Substitutions in an antibody Fv against Immunity protein 30

The target is Immunity protein 30 from Dysgonomonas macrotermitis; the sequence shown may be one domain of it.

Target sequence: MTIEELINEYKQMTYVCSLIDYADMETVEQNNQAVNRMYEIIELIRNRKEKDEILEFSKLLDIEENRTDIWVAVQILEMLEVDNDTEEKALRIIKKDAETSTGMKYWLEDYSRKKDL

Starting antibody, heavy chain variable domain then light: VH: DVQLQESGPSLVKPSQTLSLTCSVTGDSMTSVIWSWIRKFPGNRLEYMGYVKASIFLFYNPSLKSRISITRDTSKNQYYLDLNSVTTEDTATYYCANYLMNYWGQGTLVTVSA VL: DIVLTQSPATLSVTPGNSVSLSCRASQSVSKRLHWYQQKSHESPRLLIKAASTLASGIPSRFSGSGSGTDFTLSINSVETEDFGMYFCQQISGENITFGGGTKLEIK

Predicted complex (target, then binder):
């Protein structure tokens, strides 16, 4: 699978997640499958260890549709080795979201603690 | 199969923070939304809230100012903090996935002076 | 909050007989009503999802019906392992509530 195919599939998965209705168990199941596929895509990219592919995938930080930028920012920082510029861009996205998201605020606190330790 | 296990203190004093850990083992990545539920004396169940993939939250409005649910993916654990407890918070606390087809064994927490 | 009222509070039955447990919602929840079993000293177990869909691994003697505000859990030919508490639960957006439960006990 090409990096372009993986990126397109990842964007399709963030769209599926955006359709969640927490009162509808079928959409919750579809969301869970989509999130698991997003982690699999990140794992495939990580195992291929191609810096150009990581940079190409990280361009999704520019896509706000379906909260794709937020998903990518969290997952690349959790699972990939990214350069300092990419890390800082991801953290800016997360810090902005944390202004209104308690979950993201706690994620940031945990990330900062692990980084300093 | 996914297995969940609650851990934490069994006794907490009023006004303190109740802190519990849910440890997840097995093929845990098939569920990404993790919940806390409690059962009061007298068999009343209350859904407390969830965390989705470390970043999205829902809290029961009755608990919103007091509750925190967080996750540590490196330890495959998620947590409940309930601030400013009273004796009315005495309950058995369960962790579960959102679809509630996997539950922990439950842990009784008593709030008493 | 949407209130779920379960009746009866206690139901005594001889093994082999059939029973029905009621759950009534204070407003329509469509089919978003789920049933759980909890035996003494155990965690709850999902029995029925979305009013009528049997959960994985649950015996076919369990069935659910209803829509809107009135829901029924039926157990055909009760077995000794079926005794315990039964709870209904609904999900309507951010409103997630449980019924007060029905205790199924040996007659």
């Amino acid at each position: 699978m090409t990096i372009e195919e993986l990126i397109n599939e990842y964007k399709q998965m963030t769209y599926v997640c955006s359709l969640i209705d927490y009162a509808d168990m079928e959409t919750v199941e579809q969301n869970n499958q989509a999130v698991n596929r997003m982690y699999e895509i990140i794992e495939l990219i990580r195992n291929r260890k191609e810096k150009d592919e990581i940079l190409e995938f990280s361009k999704l930080l520019d896509i706000e549709e379906n909260r794709t930028d937020i998903w990518v920012a969290v997952q690349i920082l959790e699972m990939l080795e990214v350069d300092n510029d990419t890390e800082e861009k991801a953290l800016r996205i997360i810090k902005k979201d944390a202004e209104t998201s308690t979950g993201m605020k706690y994620w940031l606190e945990d990330y900062s603690r692990k980084k300093d330790l | 199969d996914v297995q969940l296990q609650e851990s934490g203190p069994s006794l907490v004093k009023p006004s303190q923070t109740l802190s519990l850990t849910c440890s997840v083992t097995g093929d845990s990545m098939t569920s990404v939304i993790w919940s806390w539920i409690r059962k009061f004396p007298g068999n009343r169940l209350e859904y407390m809230g969830y965390v989705k993939a470390s970043i999205f939250l829902f809290y029961n409005p009755s608990l919103k100012s007091r509750i925190s649910i967080t996750r540590d993916t490196s330890k495959n654990q998620y947590y409940l903090d309930l601030n400013s407890v009273t004796t009315e918070d005495t309950a058995t606390y369960y962790c579960a996935n959102y679809l509630m087809n996997y539950w922990g064994q439950g842990t009784l927490v008593t709030v008493s002076a | 909050d949407i209130v779920l009222t379960q009746s009866p509070a206690t139901l005594s039955v001889t093994p082999g007989n059939s029973v029905s447990l009621s759950c009534r919602a204070s407003q329509s929840v469509s089919k978003r009503l789920h049933w759980y079993q909890q035996k003494s000293h155990e965690s709850p177990r999902l029995l029925i999802k979305a009013a009528s869909t049997l959960a994985s691994g649950i015996p076919s003697r369990f069935s659910g019906s209803g829509s809107g505000t009135d829901f029924t859990l039926s157990i055909n030919s009760v077995e000794t392992e079926d005794f315990g508490m039964y709870f209904c639960q609904q999900i309507s957006g951010e409103n997630i509530t449980f019924g007060g439960g029905t205790k199924l006990e040996i007659k």

The site is mostly helical. It takes in one face of the helix from Met25 to Tyr39, a second helical stretch from Ile70 to Glu78, and a third from Thr102 to Trp107. The loop from Ile20 to Asp24 and the loop residue Arg67 complete it. Binder residues carry the prefix H: or L: for the heavy or light chain, and each chain is numbered sequentially from its first residue. Every structure here is a computed model, and every reported effect rests on how a prediction program rates the modelled interface, not on a laboratory measurement. Each round changes the parent, meaning the best design so far.

1. Round 1 makes the substitution L:R32Y in CDR-L1 of the starting antibody. What L:Arg32 touches cannot be said, because the starting design has no dependable modelled placement on the target. The variant comes out far ahead in the prediction and becomes the parent. L:Tyr32 now rests against the target's Ala23 and Asp24. A likely reason is that the tyrosine ring offers a broad, partly nonpolar surface to this loop, where arginine brings a charge.

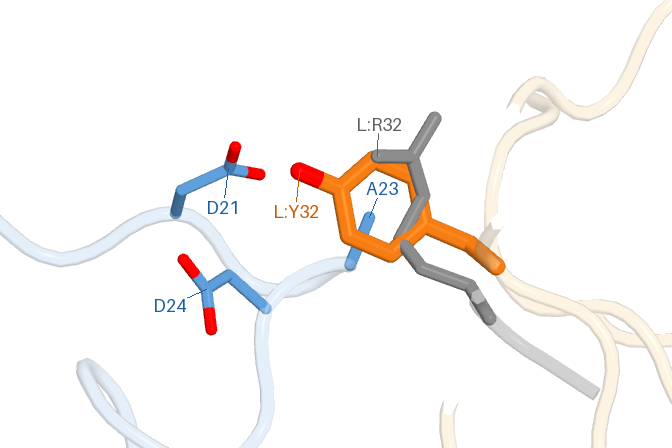
Close-up of L:R32Y with the target's Asp21, Ala23 and Asp24; the old side chain is gray, the new one orange and the target's residues blue. These views use one predicted model apiece and draw its polar contacts as dashes; the text counts only contacts that most of the models share.

2. Round 2 tries H:F56L in CDR-H2. In the parent, H:Phe56 lies against the target's Arg67 and Trp71. The variant is a far poorer predicted binder, and the parent stays. The model no longer settles on a trustworthy placement, so no new contacts can be read. Leucine is still nonpolar but has no aromatic ring, which suggests that greasiness alone does not suffice beside Trp71.

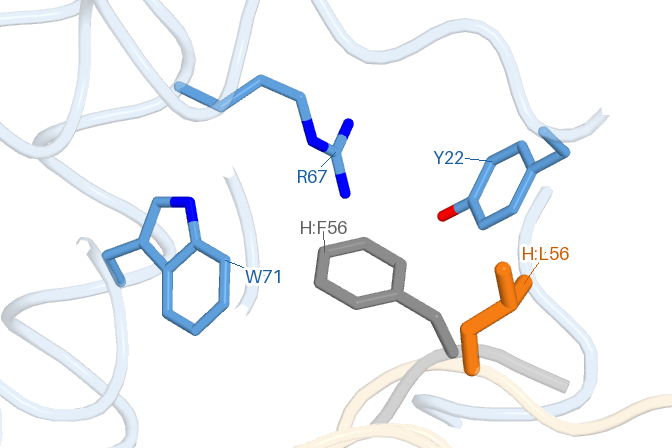
Close-up of H:F56L with the target's Tyr22, Arg67 and Trp71.

3. Round 3 returns to the same residue with H:F56Q, again replacing the ring that covers the target's Arg67 and Trp71. The substitution is predicted to impair binding, and the parent is kept. H:Gln56 gains a hydrogen bond to the target's Tyr22, but the packing on Arg67 and Trp71 is gone, as is a hydrogen bond from H:Lys52 to the target's Asn31. One polar contact probably does not repay the lost aromatic surface.

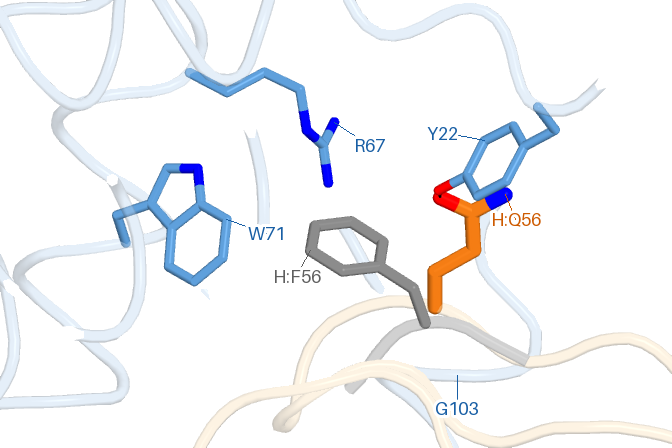
Close-up of H:F56Q with the target's Tyr22, Arg67, Trp71 and Gly103.

4. Round 4 makes H:S54R, also in CDR-H2. H:Ser54 is small and only grazes the target's Glu78, Gly103 and Trp107. The predicted effect is negative, and the parent does not change. H:Arg54 does reach acidic partners, forming salt bridges with the target's Glu78 and Asp110, yet it also comes near the positively charged Lys114. The backbone hydrogen bond from H:Thr30 to the target's Asn36 disappears. Repulsion from Lys114 may offset part of the attraction.

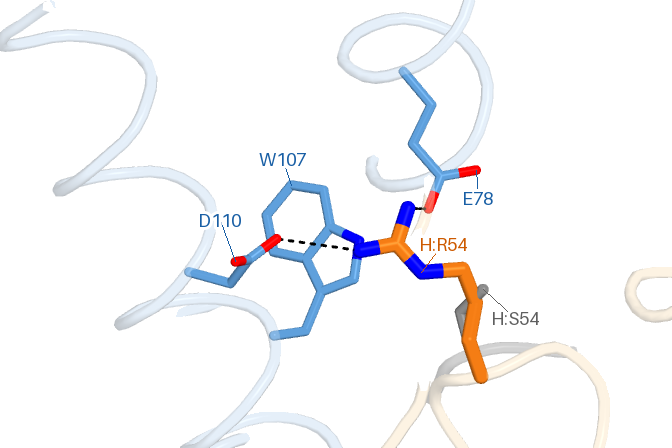
Close-up of H:S54R with the target's Glu78, Trp107 and Asp110.

5. Round 5 turns to the start of CDR-H2 with H:Y50L. The parent's H:Tyr50 makes a light contact with the target's Tyr22. The variant comes out behind in the prediction and is set aside. H:Leu50 holds no steady contact with the target. Leucine lacks both the ring and the hydroxyl of tyrosine, so it is plausibly a weaker neighbor for Tyr22.

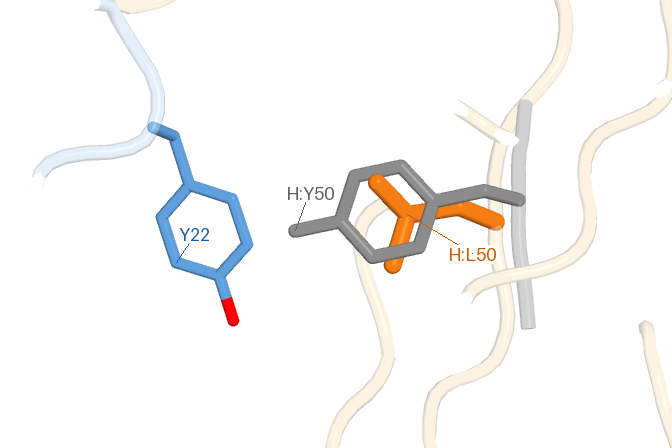
Close-up of H:Y50L with the target's Tyr22.

6. Round 6 makes H:S54N, a smaller change at the position that grazes the target's Glu78, Gly103 and Trp107. The substitution is predicted to be tolerated, with about the same result as the parent, which remains in place. H:Asn54 lightly touches Glu78, Met104 and Trp107. Nearby, the backbone of H:Met29 now hydrogen-bonds to the target's Asn36, that of H:Thr30 switches from Asn36 to Asn32, and H:Ile33 leans on Tyr22. Asparagine is uncharged and modest in size, which fits so mild an effect.

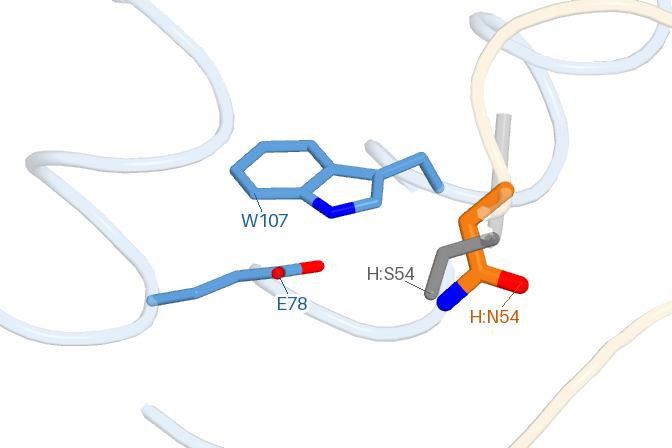
Close-up of H:S54N with the target's Glu78 and Trp107.

7. Round 7 tests H:Y50H, exchanging the tyrosine that lightly meets the target's Tyr22 for another ring. The result is a poorer predicted binder, and the parent stands. H:His50 keeps the light touch on Tyr22, but the backbone hydrogen bond from H:Thr30 to the target's Asn36 is lost. Histidine's ring is smaller and more polar than tyrosine's, which may matter, though the local contact itself hardly changes.

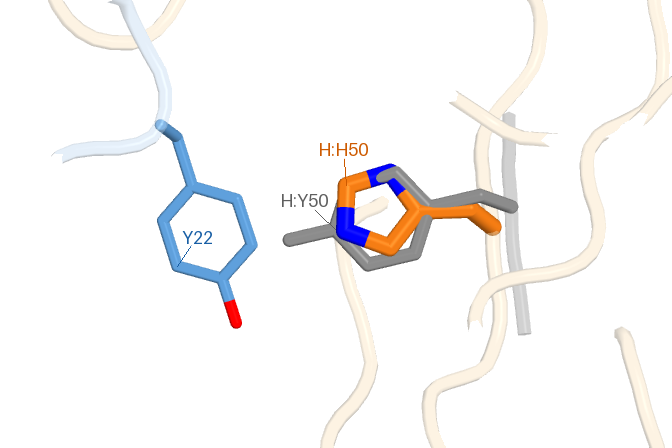
Close-up of H:Y50H with the target's Tyr22.

8. Round 8 makes H:I33L in CDR-H1. H:Ile33 lightly touches the target's Tyr22, Val28, Asn31 and Asn32. The substitution is predicted to be strongly damaging, and the parent is retained. No reliable placement survives, so there are no contacts to compare. Isoleucine and leucine have the same atoms in a different branching pattern, so side-chain shape may be what counts, but the contacts do not explain so large a drop.

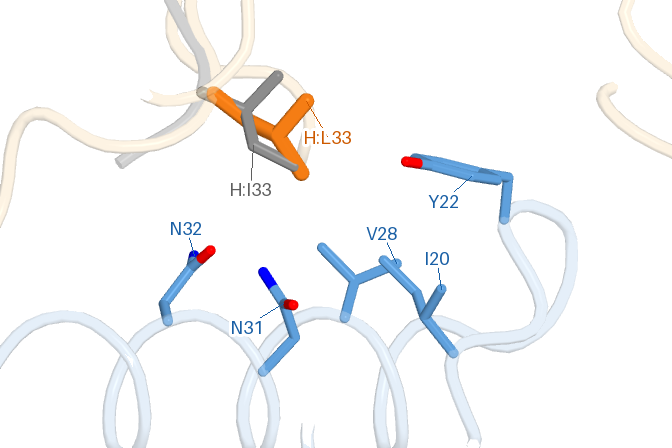
Close-up of H:I33L with the target's Ile20, Tyr22, Val28, Asn31 and Asn32.

9. Round 9 makes H:Y50N, with the parent's H:Tyr50 again in light contact with the target's Tyr22. Predicted binding falls far below the parent's, and the variant is dropped. The model finds no placement it can stand behind. Asparagine is smaller, polar and without a ring, so it probably cannot stand in for tyrosine here.

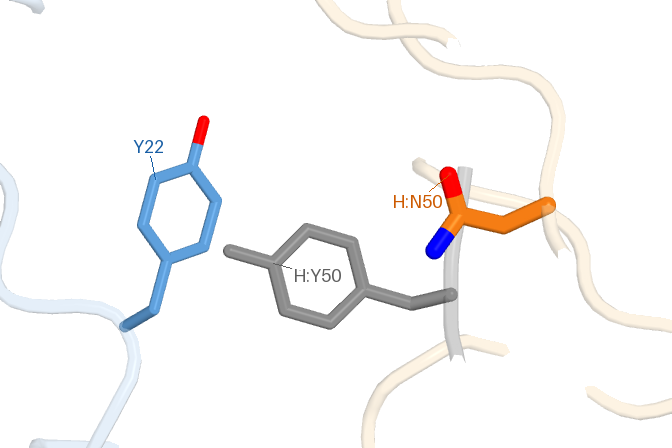
Close-up of H:Y50N with the target's Tyr22.

10. Round 10 tries H:V32L in CDR-H1, where H:Val32 nestles against the target's Asn32 and Val35. The variant comes out behind in the prediction, leaving the parent as it was. H:Leu32 only brushes Asn32. Its neighbors shift: H:Thr30 meets the target's Tyr39 and H:Ser31 meets Asn36, while the backbone hydrogen bond from H:Thr30 to Asn36 goes. The longer leucine side chain may be too large for this spot.

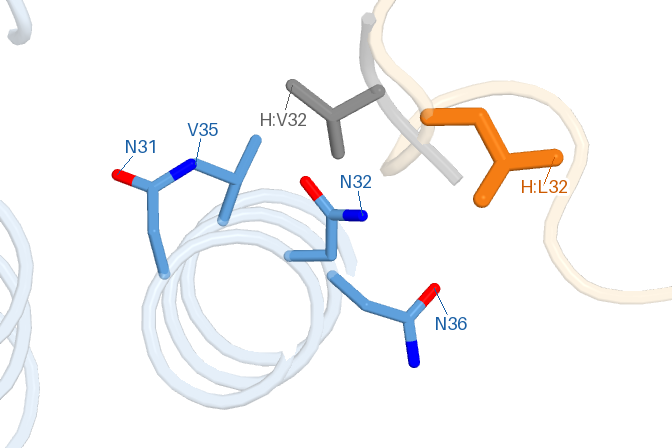
Close-up of H:V32L with the target's Asn31, Asn32, Val35 and Asn36.

11. Round 11 makes L:Y32I in CDR-L1, replacing the tyrosine that covers the target's Ala23 and Asp24. The predicted effect is strongly negative, so L:Tyr32 stays in the parent. The modelled complex loses its dependable placement. Isoleucine is nonpolar but not aromatic, and it lacks a hydroxyl. Since arginine also fares far worse here, the inference is that neither charge nor greasiness alone replaces the tyrosine.

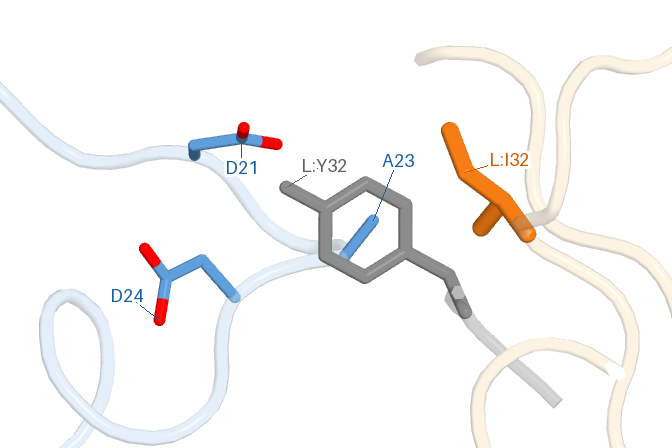
Close-up of L:Y32I with the target's Asp21, Ala23 and Asp24.

12. Round 12 makes L:I91Y in CDR-L3. L:Ile91 sits against the target's Ala23. The substitution is predicted to impair binding, and the parent holds. L:Tyr91 keeps Ala23 and adds Met25, but other contacts vanish: the hydrogen bond from H:Tyr98 to the backbone of Tyr22, the packing of L:Tyr32 on Asp24, and that of L:His34 on Met25. The bulkier ring probably crowds its neighbors.

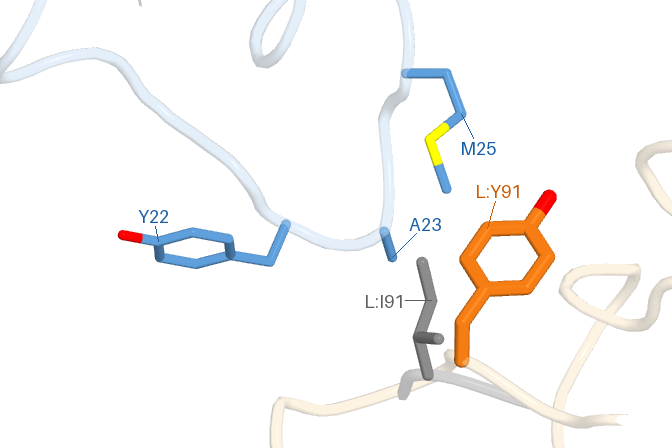
Close-up of L:I91Y with the target's Tyr22, Ala23 and Met25.

13. Round 13 makes H:Y98Q in CDR-H3. The side chain of H:Tyr98 hydrogen-bonds to the backbone of the target's Tyr22 and also packs against Tyr22 and Val28. The variant is a far poorer predicted binder and is not kept. It has no credible modelled placement. Glutamine can still form hydrogen bonds but has no aromatic surface, so the loss of the ring is a likely contributor.

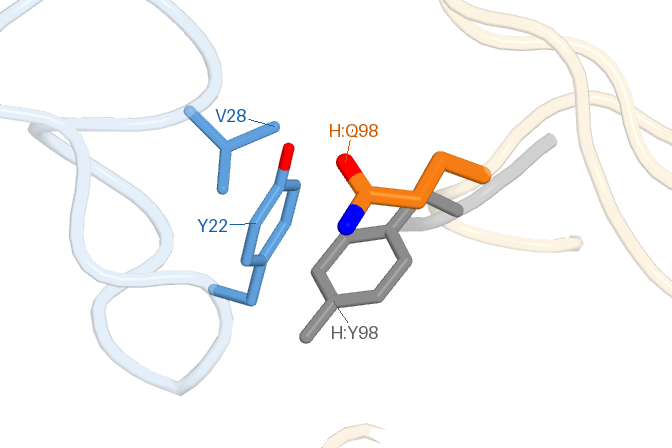
Close-up of H:Y98Q with the target's Tyr22 and Val28.

14. Round 14 makes H:S31E in CDR-H1, where H:Ser31 just touches the target's Asn32 and Asn36. The substitution is predicted to be advantageous, and H:Glu31 joins L:Tyr32 in the new parent. H:Glu31 hydrogen-bonds to Asn32, and elsewhere H:Asp72 forms a salt bridge with the target's Lys114. The longer, polar glutamate seems suited to the asparagines, though how much each new contact matters is unclear.

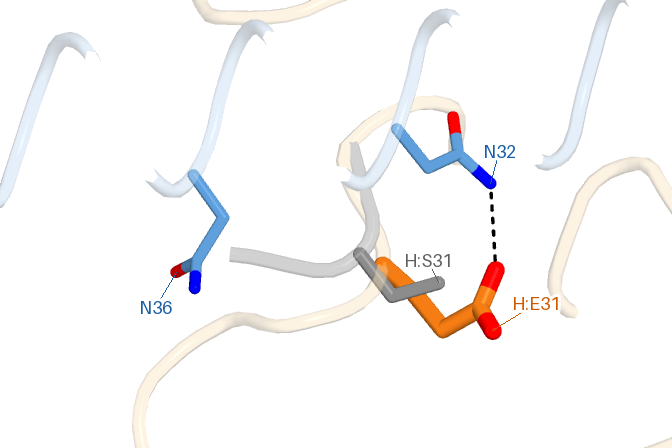
Close-up of H:S31E with the target's Asn32 and Asn36.

15. Round 15 makes H:Y50P in the new parent, where H:Tyr50 now packs more fully on the target's Tyr22. The variant falls far behind in the prediction, and the parent is unchanged. No placement can be relied on. Proline has no aromatic ring and stiffens the backbone, and either feature could contribute.

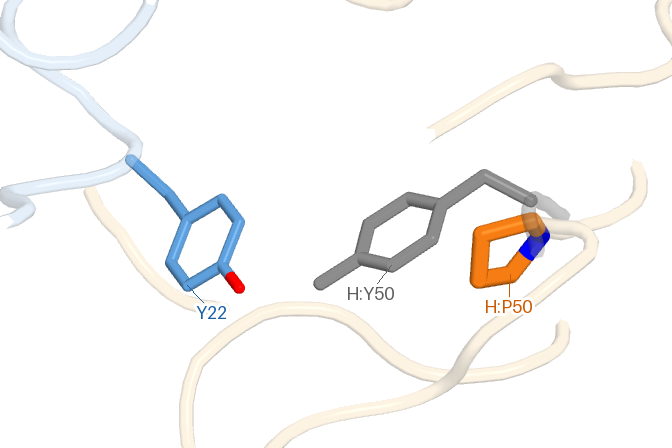
Close-up of H:Y50P with the target's Tyr22, the variant laid onto the earlier design's pose.

16. Round 16 makes H:L57A in CDR-H2. H:Leu57 packs against the target's Thr102, Gly103 and Tyr106. The variant is a better predicted binder and becomes the parent. H:Ala57 itself only skims Gly103, but H:Ala53 now meets the target's Tyr39, H:Ile55 meets Trp71, and H:Tyr59 meets Thr102. In exchange, H:Ile55 leaves Met104 and Trp107, and H:Lys52 loses its hydrogen bond to Asn31. The smaller side chain may give its neighbors room to settle.

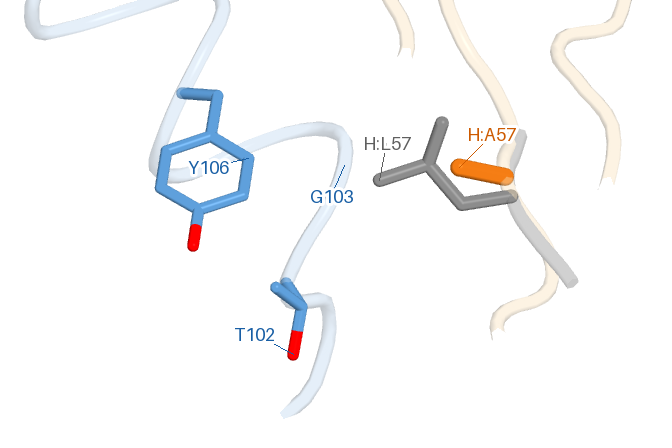
Close-up of H:L57A with the target's Thr102, Gly103 and Tyr106.

The best design overall is the product of round 16, which carries L:R32Y + H:S31E + H:L57A. It is predicted to be a far better binder than the starting antibody, and its modelled interface is confident.

Final antibody, heavy chain variable domain then light: VH: DVQLQESGPSLVKPSQTLSLTCSVTGDSMTEVIWSWIRKFPGNRLEYMGYVKASIFAFYNPSLKSRISITRDTSKNQYYLDLNSVTTEDTATYYCANYLMNYWGQGTLVTVSA VL: DIVLTQSPATLSVTPGNSVSLSCRASQSVSKYLHWYQQKSHESPRLLIKAASTLASGIPSRFSGSGSGTDFTLSINSVETEDFGMYFCQQISGENITFGGGTKLEIK

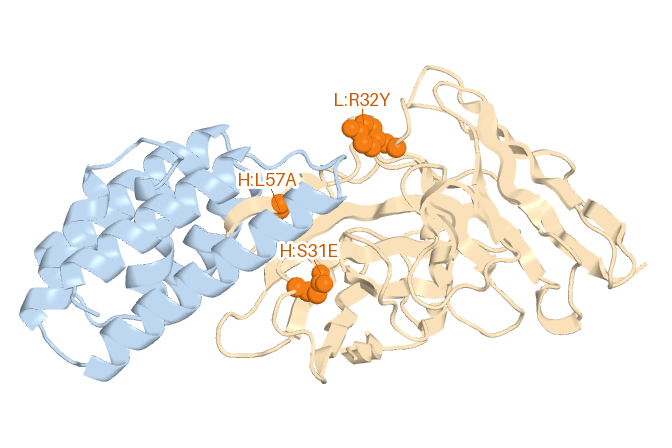
The whole final complex, with the target pale blue, the binder pale orange and the side chains that differ from the start as orange spheres.

What this target wants, as far as the predictions go, is a set of aromatic side chains around its loop and the neighboring helices. They favor tyrosine at H:50 and H:98, both against Tyr22, and at L:32 against Ala23. They favor phenylalanine at H:56, over Arg67, Ile70 and Trp71. No replacement tried at these four positions matches the aromatic residue listed here, and even histidine at H:50 falls short.

Beside them, compact nonpolar side chains are favored: valine at H:32 against Asn32 and Val35, isoleucine at H:33, and isoleucine at L:91 against Ala23. Slight changes of shape or size at these positions are predicted to cost binding, and at H:33 the cost is large and unexplained. At H:57, alanine is favored over leucine, perhaps because it frees its neighbors.

Polar groups help selectively. Glutamate at H:31 is favored near Asn32, although its hydrogen bond is not among the main contacts of the final model, so the reason remains uncertain. At H:54, small and uncharged is the safer choice: serine and asparagine do about equally well, while arginine does worse despite its salt bridges. The predictions therefore advise against trading aromatic surface for a single polar contact, against adding bulk at H:32 or L:91, and against assuming that a new salt bridge will pay for what it disturbs.